# Substitutions in a nanobody against a PH domain-containing protein

The target was a PH domain-containing protein from Eubacteriales, possibly a single domain of it, and the binder was a 121-residue nanobody.

Target sequence: MTKRERDNWIVNIENTAAVIESQLGAAVVEAVFRRYGAHGTGDLRSSDLPDIFSELYAIEADLN

Starting nanobody sequence: QVQLVESGGGLVQAGGSLRLSCAASGFISSNYVTHWYRQAPGKEREWVAAIGSRSSSTHYADSVKGRFTISRDNAKNTVYLQMNSLKPEDTAVYYCNVDEVIGPGEFEQYWGQGTQVTVSA

Computed backbone of the complex, before any changes:
């Protein structure tokens, strides 16, 4: 994964996480990151980025 | 239809500054990332910076980090690129790009027509 591709995933993850955090709280987002062994976007493995984005996307979609 | 209009380009001496604007009109969802790209004559288009629509998350290419700043004004639906300490190698047409999320791994792209930045030695 190129740096550009990684950065694009990270921005999308942070964009989605911000909405979940505002509606459900930071603890929900933190728990998702911990399941991937991370404390934030900076220590996510590149191989996990599509999977964590898909999970966060599904959580946001269920808020409706 | 989504339209993106870049502005703020021009001629500037090396060491100078410019601020580019990307104004969006039309309907886009709230789930997108705005990018700046640039392309010099005879070269491939190069990614420069990105900012999310719903966070203050920003990312930069190594070649511009510390010199360029991307920012967003939600009230004006406008993204800015502040370019400081400009060098002749920054000379390019700068393009605004919106990458809209339409599914979990599905994206749709919109492009502006570009604005010329010329940095003289």
């Amino acid at each position: 994964m190129t740096k550009r591709e990684r950065d694009n995933w990270i921005v999308n993850i942070e964009n989605t996480a911000a909405v979940i955090e505002s509606q459900l709280g930071a603890a929900v987002v933190e728990a998702v990151f911990r399941r991937y062994g991370a404390h934030g976007t900076g220590d996510l493995r590149s191989s996990d980025l599509p999977d964590i984005f898909s999970e966060l996307y599904a959580i946001e979609a269920d808020l409706n | 239809q989504v339209q993106l209009v870049e502005s703020g380009g021009g001629l500037v001496q090396a060491g100078g500054s410019l601020r580019l604007s990307c104004a969006a009109s039309g309907f886009i969802s709230s789930n997108y990332v705005t990018h700046w790209y640039r392309q010099a004559p005879g070269k491939e288009r190069e990614w420069v910076a990105a900012i999310g629509s719903r966070s203050s998350s920003t990312h930069y290419a190594d070649s511009v980090k510390g010199r360029f700043t991307i920012s967003r004004d939600n009230a004006k639906n406008t993204v800015y690129l502040q370019m400081n300490s400009l060098k002749p190698e920054d000379t390019a047409v700068y393009y605004c790009n919106v990458d809209e999320v339409i599914g979990p791994g599905e994206f749709e792209q919109y492009w502006g027509q570009g604005t010329q930045v010329t940095v003289s030695a």

The site was largely helical. The nanobody's CDR1 and CDR2 loops gathered around target Asn15, while CDR3 lay against target Trp9, Asn12, Phe53, Ser54 and Tyr57. Numbering runs sequentially along each chain, with no antibody scheme, and residues belong to the nanobody unless marked as the target's.

All structures and outcomes here were computed, and none was tested in the laboratory. Each variant was built from and compared with the reference, meaning the best design up to that point.

## Gly52Arg, Ser55Arg and Ser57Asp

In CDR2, Gly52 grazed target Val11 and Asn15, Ser55 made a backbone hydrogen bond to target Asn15, and Ser57 hydrogen-bonded to target Glu14. Predicted binding was far weaker, and the starting design remained the reference. No reliable pose emerged. The arginines may have crowded the helix, or the aspartate may have repelled target Glu14.

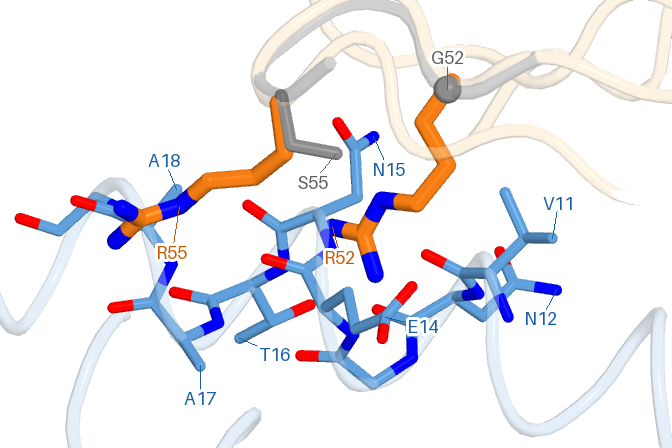
Ser55Arg and Gly52Arg laid onto the earlier pose near target Val11 through Val19, with old side chains gray, new ones orange and target residues blue. These views use one predicted model apiece and draw its polar contacts as dashes; the text goes by what most predictions agree on, which may be fewer bonds.

## Ser30Phe, Ser57Pro and Ile102Trp

Ser30 and Ile102 lightly touched target Asn15 and Tyr57, respectively, while Ser57 bonded to target Glu14. Computed binding fell sharply, and the set was dropped. The nanobody could not be placed with confidence. Proline lacks serine's hydroxyl and restricts the backbone, but either large aromatic could also have been responsible.

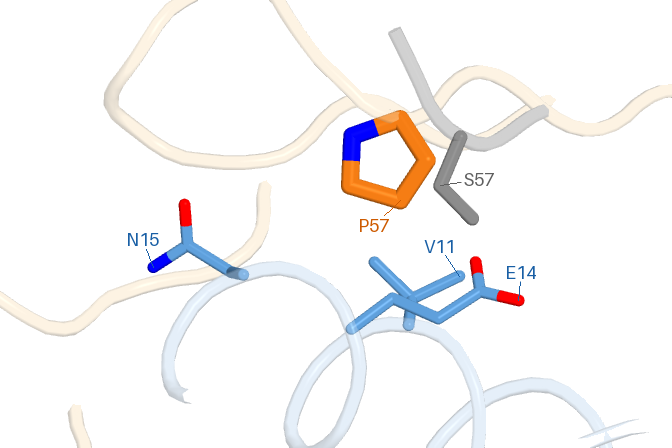
Ser57Pro beside target Val11, Glu14 and Asn15.

## Ser30Leu

Ser30, in CDR1, made only glancing contact with target Asn15. Leucine left predicted binding about the same and was not kept. It brushed target Asn15, Val19 and Gln23, probably burying too little of its hydrophobic surface to matter.

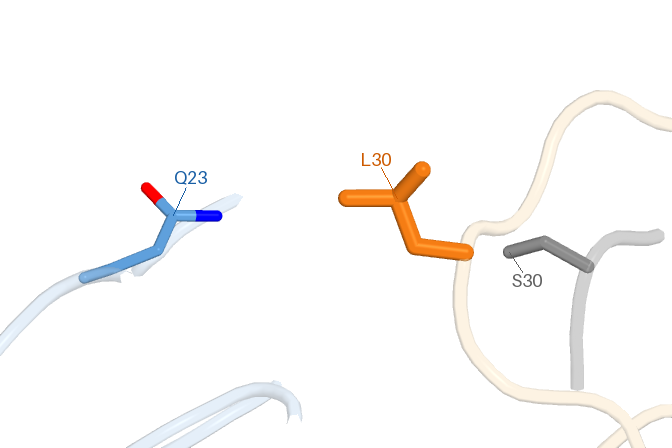
Ser30Leu with target Gln23.

## Ser30Arg, Asn31Leu and Asp99Glu

Ser30 grazed target Asn15, Asn31 hydrogen-bonded to it, and Asp99 in CDR3 had no steady partner. Together, the substitutions were predicted to stabilize the complex greatly, and this variant became the reference.

Arg30 formed a salt bridge with target Glu60, and Leu31 rested against target Asn15, Thr16, Val19 and Glu60. Glu99, one methylene longer than aspartate, hydrogen-bonded to target Asn8 and Asn12. Longer side chains plausibly reached partners that shorter ones had missed, although this variant could not apportion the credit.

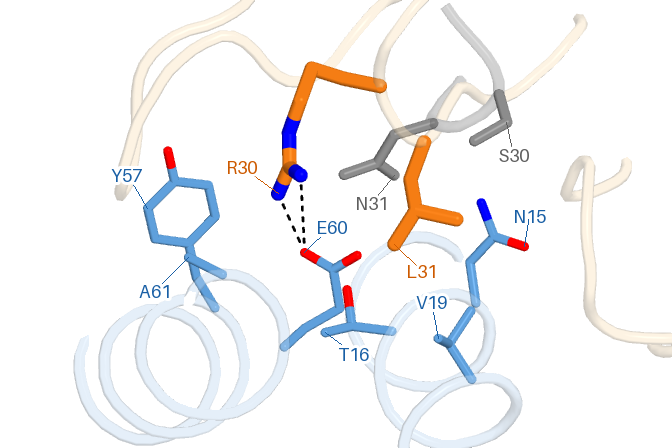
Asn31Leu and Ser30Arg near target Asn15, Thr16, Val19 and Glu60.

## Leu31Ile

Leu31 lay against target Asn15, Thr16, Val19 and Glu60. The isoleucine variant was expected to be a much weaker binder, so leucine stayed. Ile31 lost the contact with target Asn15 but kept the others. Isoleucine branches at the beta carbon, next to the backbone, which may have suited this loop poorly.

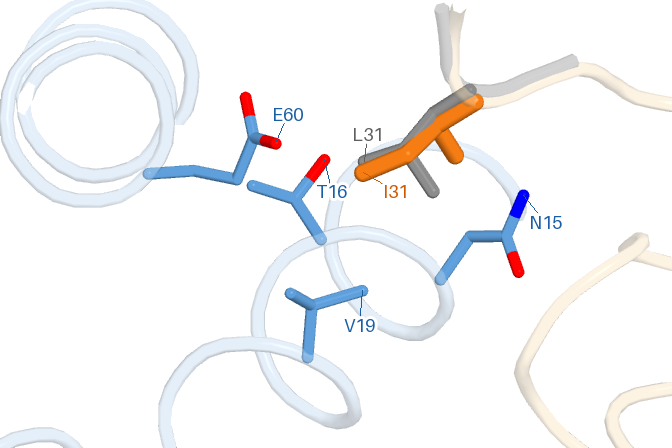
Leu31Ile among target Asn15, Thr16, Val19 and Glu60.

## Val33Ala, Val101Ile and Ile102Tyr

Val33 in CDR1 touched target Val11. In CDR3, Val101 sat against target Phe53 and Tyr57, and Ile102 skimmed the latter. Computed binding went down steeply, and none of the three was retained.

Ala33 scarcely reached the target, Ile101 exchanged target Phe53 for Asn12, and Tyr102 made a backbone hydrogen bond to target Tyr57. Glu99 and Phe107 both lost their hold on target Asn12, suggesting that a close fit had been disturbed.

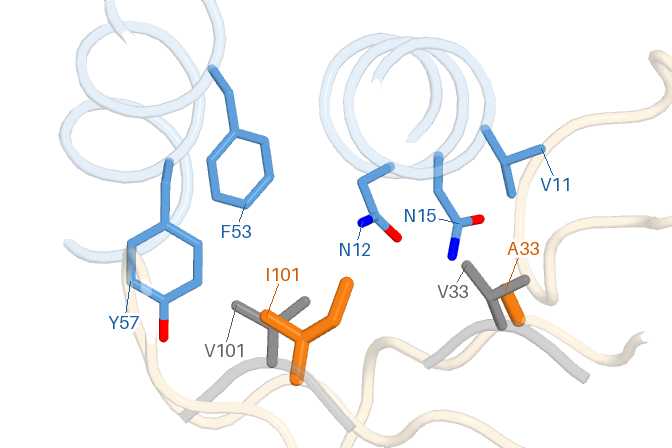
Val101Ile and Val33Ala with target Val11, Asn12, Phe53 and Tyr57.

## Ser53Asn

Ser53 in CDR2 held target Asn15 through backbone and side-chain hydrogen bonds. Asparagine was expected to enhance affinity and joined the reference. It kept both kinds of bond, while Phe107 gained contact with target Trp9. The amide may have offered better bonding geometry, though the contacts did not clearly explain the gain.

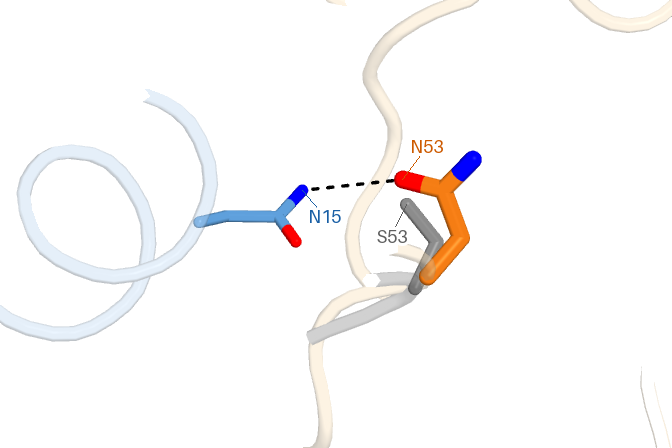
Ser53Asn next to target Asn15.

## Pro104Val

Pro104 in CDR3 rested on target Ser54 and Tyr57. With valine, predicted binding was weaker, and proline was retained. Val104 touched the same residues, but Val33 and Phe107 lost their packing against target Asn12. Proline's rigid ring may have helped hold the loop in shape.

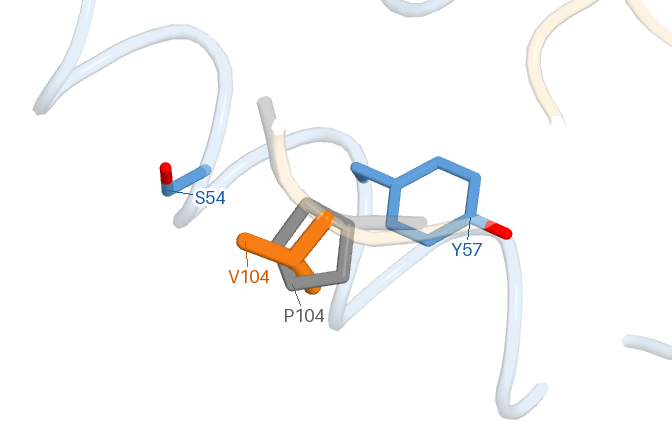
Pro104Val beside target Ser54 and Tyr57.

## Leu31Ile with Asn53 present

In the updated reference, Leu31 contacted target Asn15, Thr16 and Glu60. Isoleucine was predicted to destabilize the complex severely and was discarded. It traded target Thr16 for Val19, and Val33 slipped off target Asn12. The lost contacts differed from those in the earlier isoleucine variant, pointing to side-chain shape more than to any single interaction.

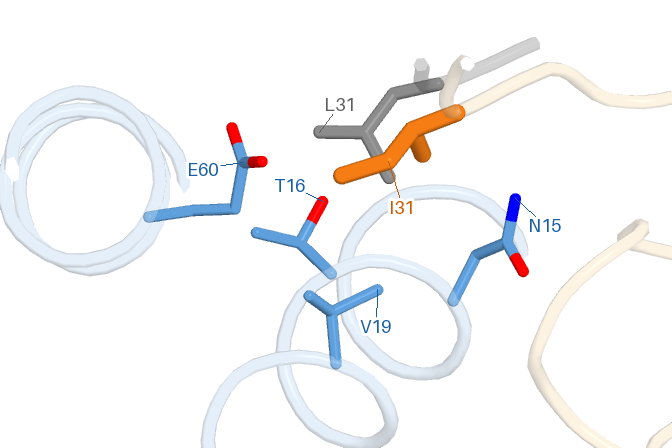
Leu31Ile with target Asn15, Thr16, Val19 and Glu60.

## Arg30Ser, Leu31Ile and Ile102Leu

Arg30 paired with target Glu60 and touched target Asn64, Leu31 met target Asn15, Thr16 and Glu60, and Ile102 grazed target Tyr57. Predicted binding was much weaker, leaving the reference unchanged. Ser30 had no lasting contact, Ile31 shifted from target Thr16 to Val19, and Leu102 gained a backbone hydrogen bond to target Tyr57. The missing salt bridge probably added to the cost of isoleucine.

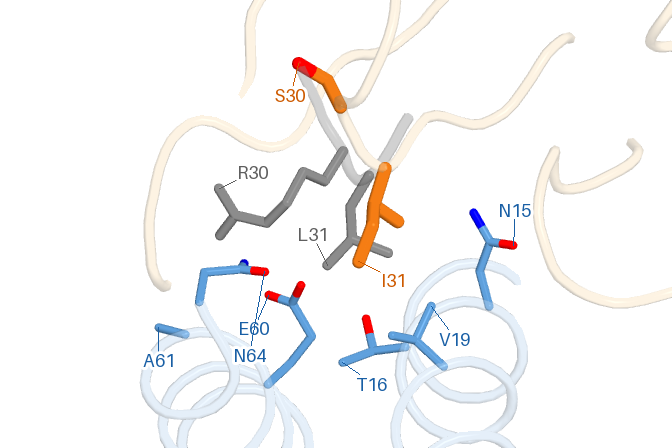
Leu31Ile and Arg30Ser near target Asn15, Thr16, Glu60 and Asn64.

## Arg30Leu

Arg30 formed its salt bridge with target Glu60 while leaning on target Asn64. Computed binding went down with leucine, so arginine stayed. Leu30 still touched target Asn64 but could not pair with the acid, suggesting that charge mattered here beyond bulk.

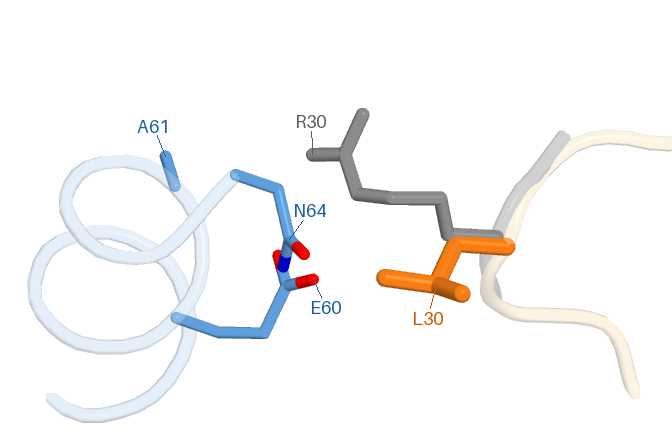
Arg30Leu beside target Glu60, Ala61 and Asn64.

## Arg30Ser, Glu99Asp and Ile102Leu

Arg30 engaged target Glu60 and Asn64, Glu99 bonded to target Asn8 and Asn12, and Ile102 brushed target Tyr57. The combination was expected to reduce affinity greatly and was set aside. All three new residues made only faint contact. Aspartate kept glutamate's charge but apparently lacked its reach, so the loss likely reflected both the missing hydrogen bonds and the missing salt bridge.

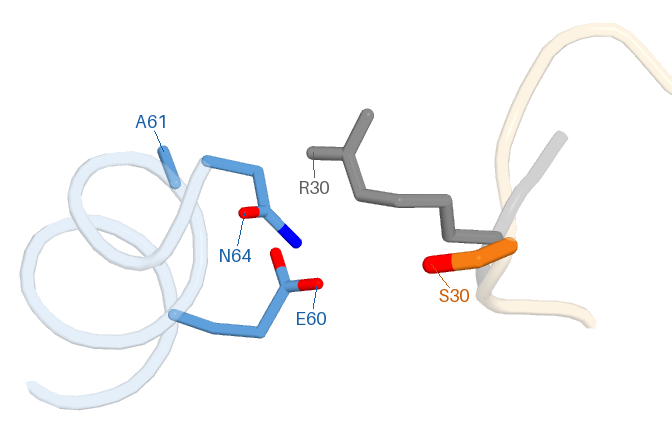
Arg30Ser with target Glu60, Ala61 and Asn64.

## Leu31Arg, Ile51Gly and Ser57Gly

Leu31 sat against target Asn15, Thr16 and Glu60, Ile51 in CDR2 just reached target Val11, and Ser57 bonded to target Glu14. This variant was expected to be a far weaker binder and was not carried forward. There was no dependable pose to inspect. The glycines may have loosened CDR2, or arginine may have fitted poorly in CDR1.

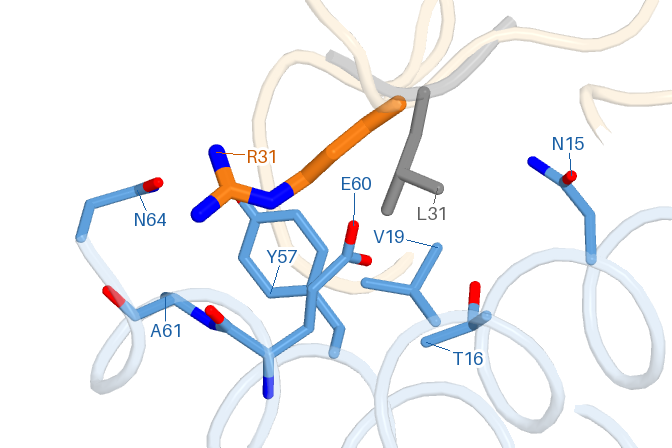
Leu31Arg near target Asn15, Thr16, Val19 and Glu60.

## Val101Met

Val101 nestled against the rings of target Phe53 and Tyr57. Methionine sent computed binding far down, and valine remained. Met101 still touched both rings, but Val33 and Glu99 lost their interactions with target Asn12, and His35 lost a hydrogen bond to target Asn8. The longer side chain may have pushed neighboring parts of the interface apart.

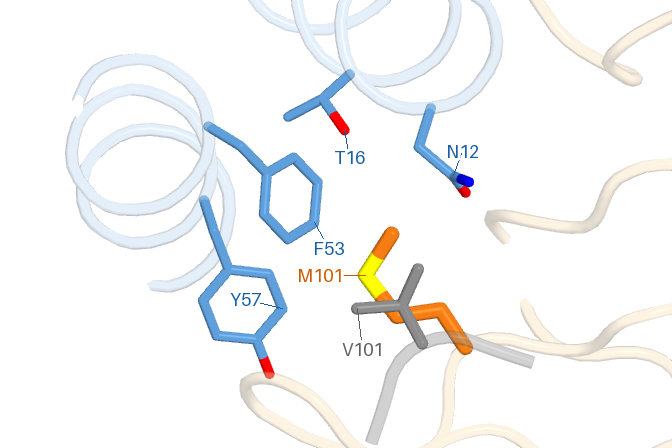
Val101Met among target Asn12, Thr16, Phe53 and Tyr57.

## Arg54Trp

Arg54 in CDR2 lay along target Asn15 and Val19, with a backbone hydrogen bond to the former. Predicted binding was stronger with tryptophan, which entered the reference. Trp54 preserved those contacts and added target Ala18, while Arg30 gained a hydrogen bond to target Asn64. The broad indole ring probably covered this small hydrophobic patch better than arginine had.

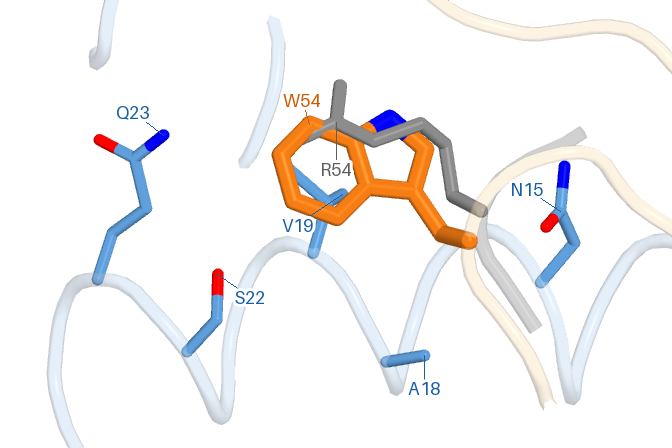
Arg54Trp with target Asn15, Ala18, Val19, Ser22 and Gln23.

## Gly103Glu

Gly103 in CDR3 only skimmed target Phe53 and Tyr57. Glutamate was predicted to destabilize the complex and was rejected. It merely grazed target Tyr57. Leu31 and Ile102 gained contacts with that tyrosine, but Val33 lost target Asn12 and Phe107 lost target Trp9. The loop may have needed glycine's flexibility, or tolerated an unpaired charge poorly.

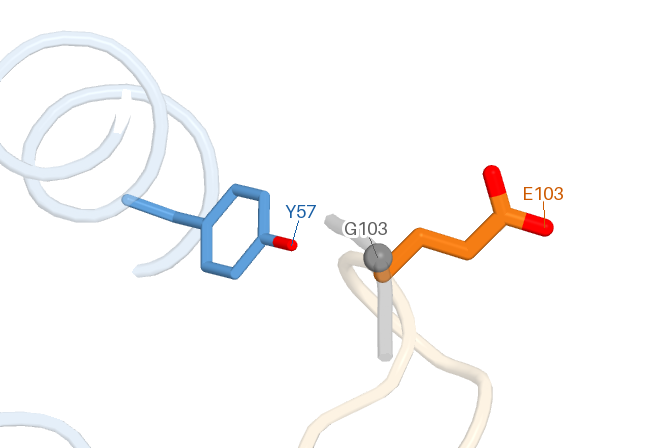
Gly103Glu beside target Tyr57.

## Ser55Gly

Ser55 fitted against target Glu14 and Asn15 and made a backbone hydrogen bond to the latter. Glycine was expected to reduce affinity sharply, so serine was kept. Gly55 had no persistent contact, and even the backbone bond disappeared. Removing the side chain probably both cost packing and made the turn more mobile.

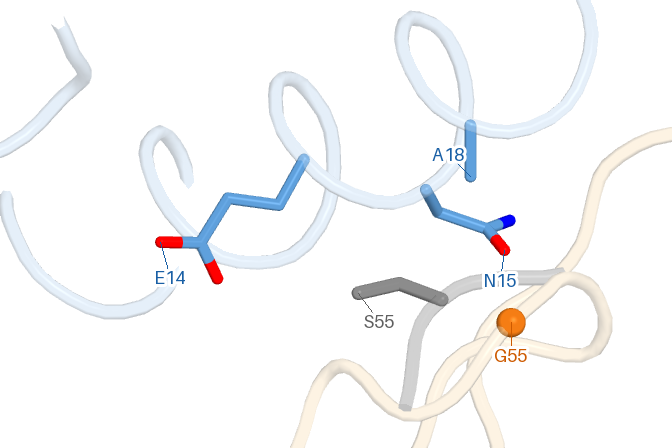
Ser55Gly near target Glu14, Asn15 and Ala18.

## Leu31Asn

Leu31 now touched target Thr16 and Glu60. Restoring the original asparagine left computed binding essentially unchanged, and the reference kept leucine. Asn31 hydrogen-bonded to target Asn15 and Thr16, and Arg30 picked up target Val19. Polar bonds apparently compensated for lost packing, which suggested that the earlier triple substitution owed more to Arg30 and Glu99 than to Leu31.

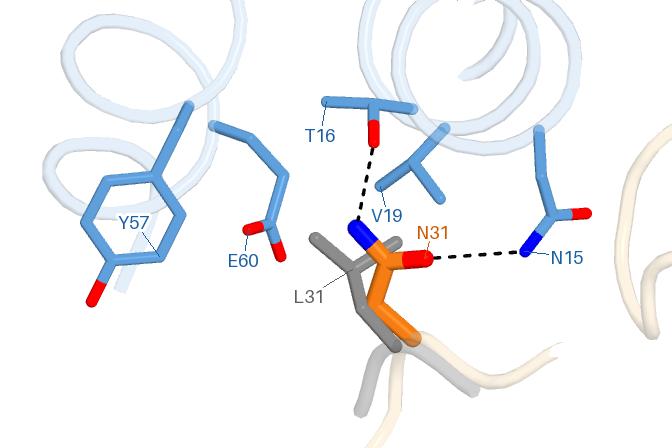
Leu31Asn among target Asn15, Thr16, Val19, Tyr57 and Glu60.

## The final design

The best design carried Ser30Arg, Asn31Leu, Ser53Asn, Arg54Trp and Asp99Glu. Its predicted binding was far stronger than that of the starting nanobody, and its interface was modelled with confidence.

Final sequence: QVQLVESGGGLVQAGGSLRLSCAASGFISRLYVTHWYRQAPGKEREWVAAIGNWSSSTHYADSVKGRFTISRDNAKNTVYLQMNSLKPEDTAVYYCNVEEVIGPGEFEQYWGQGTQVTVSA

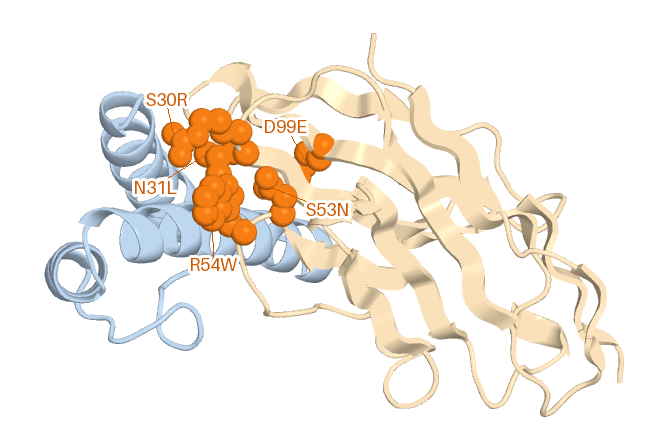
The whole final complex, with the target pale blue, the nanobody pale orange and the side chains that differ from the start as orange spheres.

## What this target wants from a binder

The predictions favored a network of hydrogen bonds around target Asn15, supplied by Tyr32, Asn53, Trp54 and Ser55, largely through backbone bonds. Within it, they preferred an amide at position 53, serine at 55, and a large aromatic at 54 to cover target Ala18 and Val19.

Around that center, they favored long, charged side chains with specific partners: arginine at 30 for target Glu60, and glutamate at 99 for target Asn8 and Asn12. Position 31 accepted leucine or asparagine. The surface formed by target Trp9, Phe53 and Tyr57 was met by compact Val101, rigid Pro104 and aromatic Phe107, the last of which was never varied.

The predictions argued against isoleucine at 31, glycine at 55, a larger residue at 101, glutamate at 103 and valine at 104. Every combination that replaced Ser57 also lacked a reliable pose, although that position was never tested alone. Added bulk was favored where it reached a new partner and left the neighboring contacts intact, especially those with target Asn12.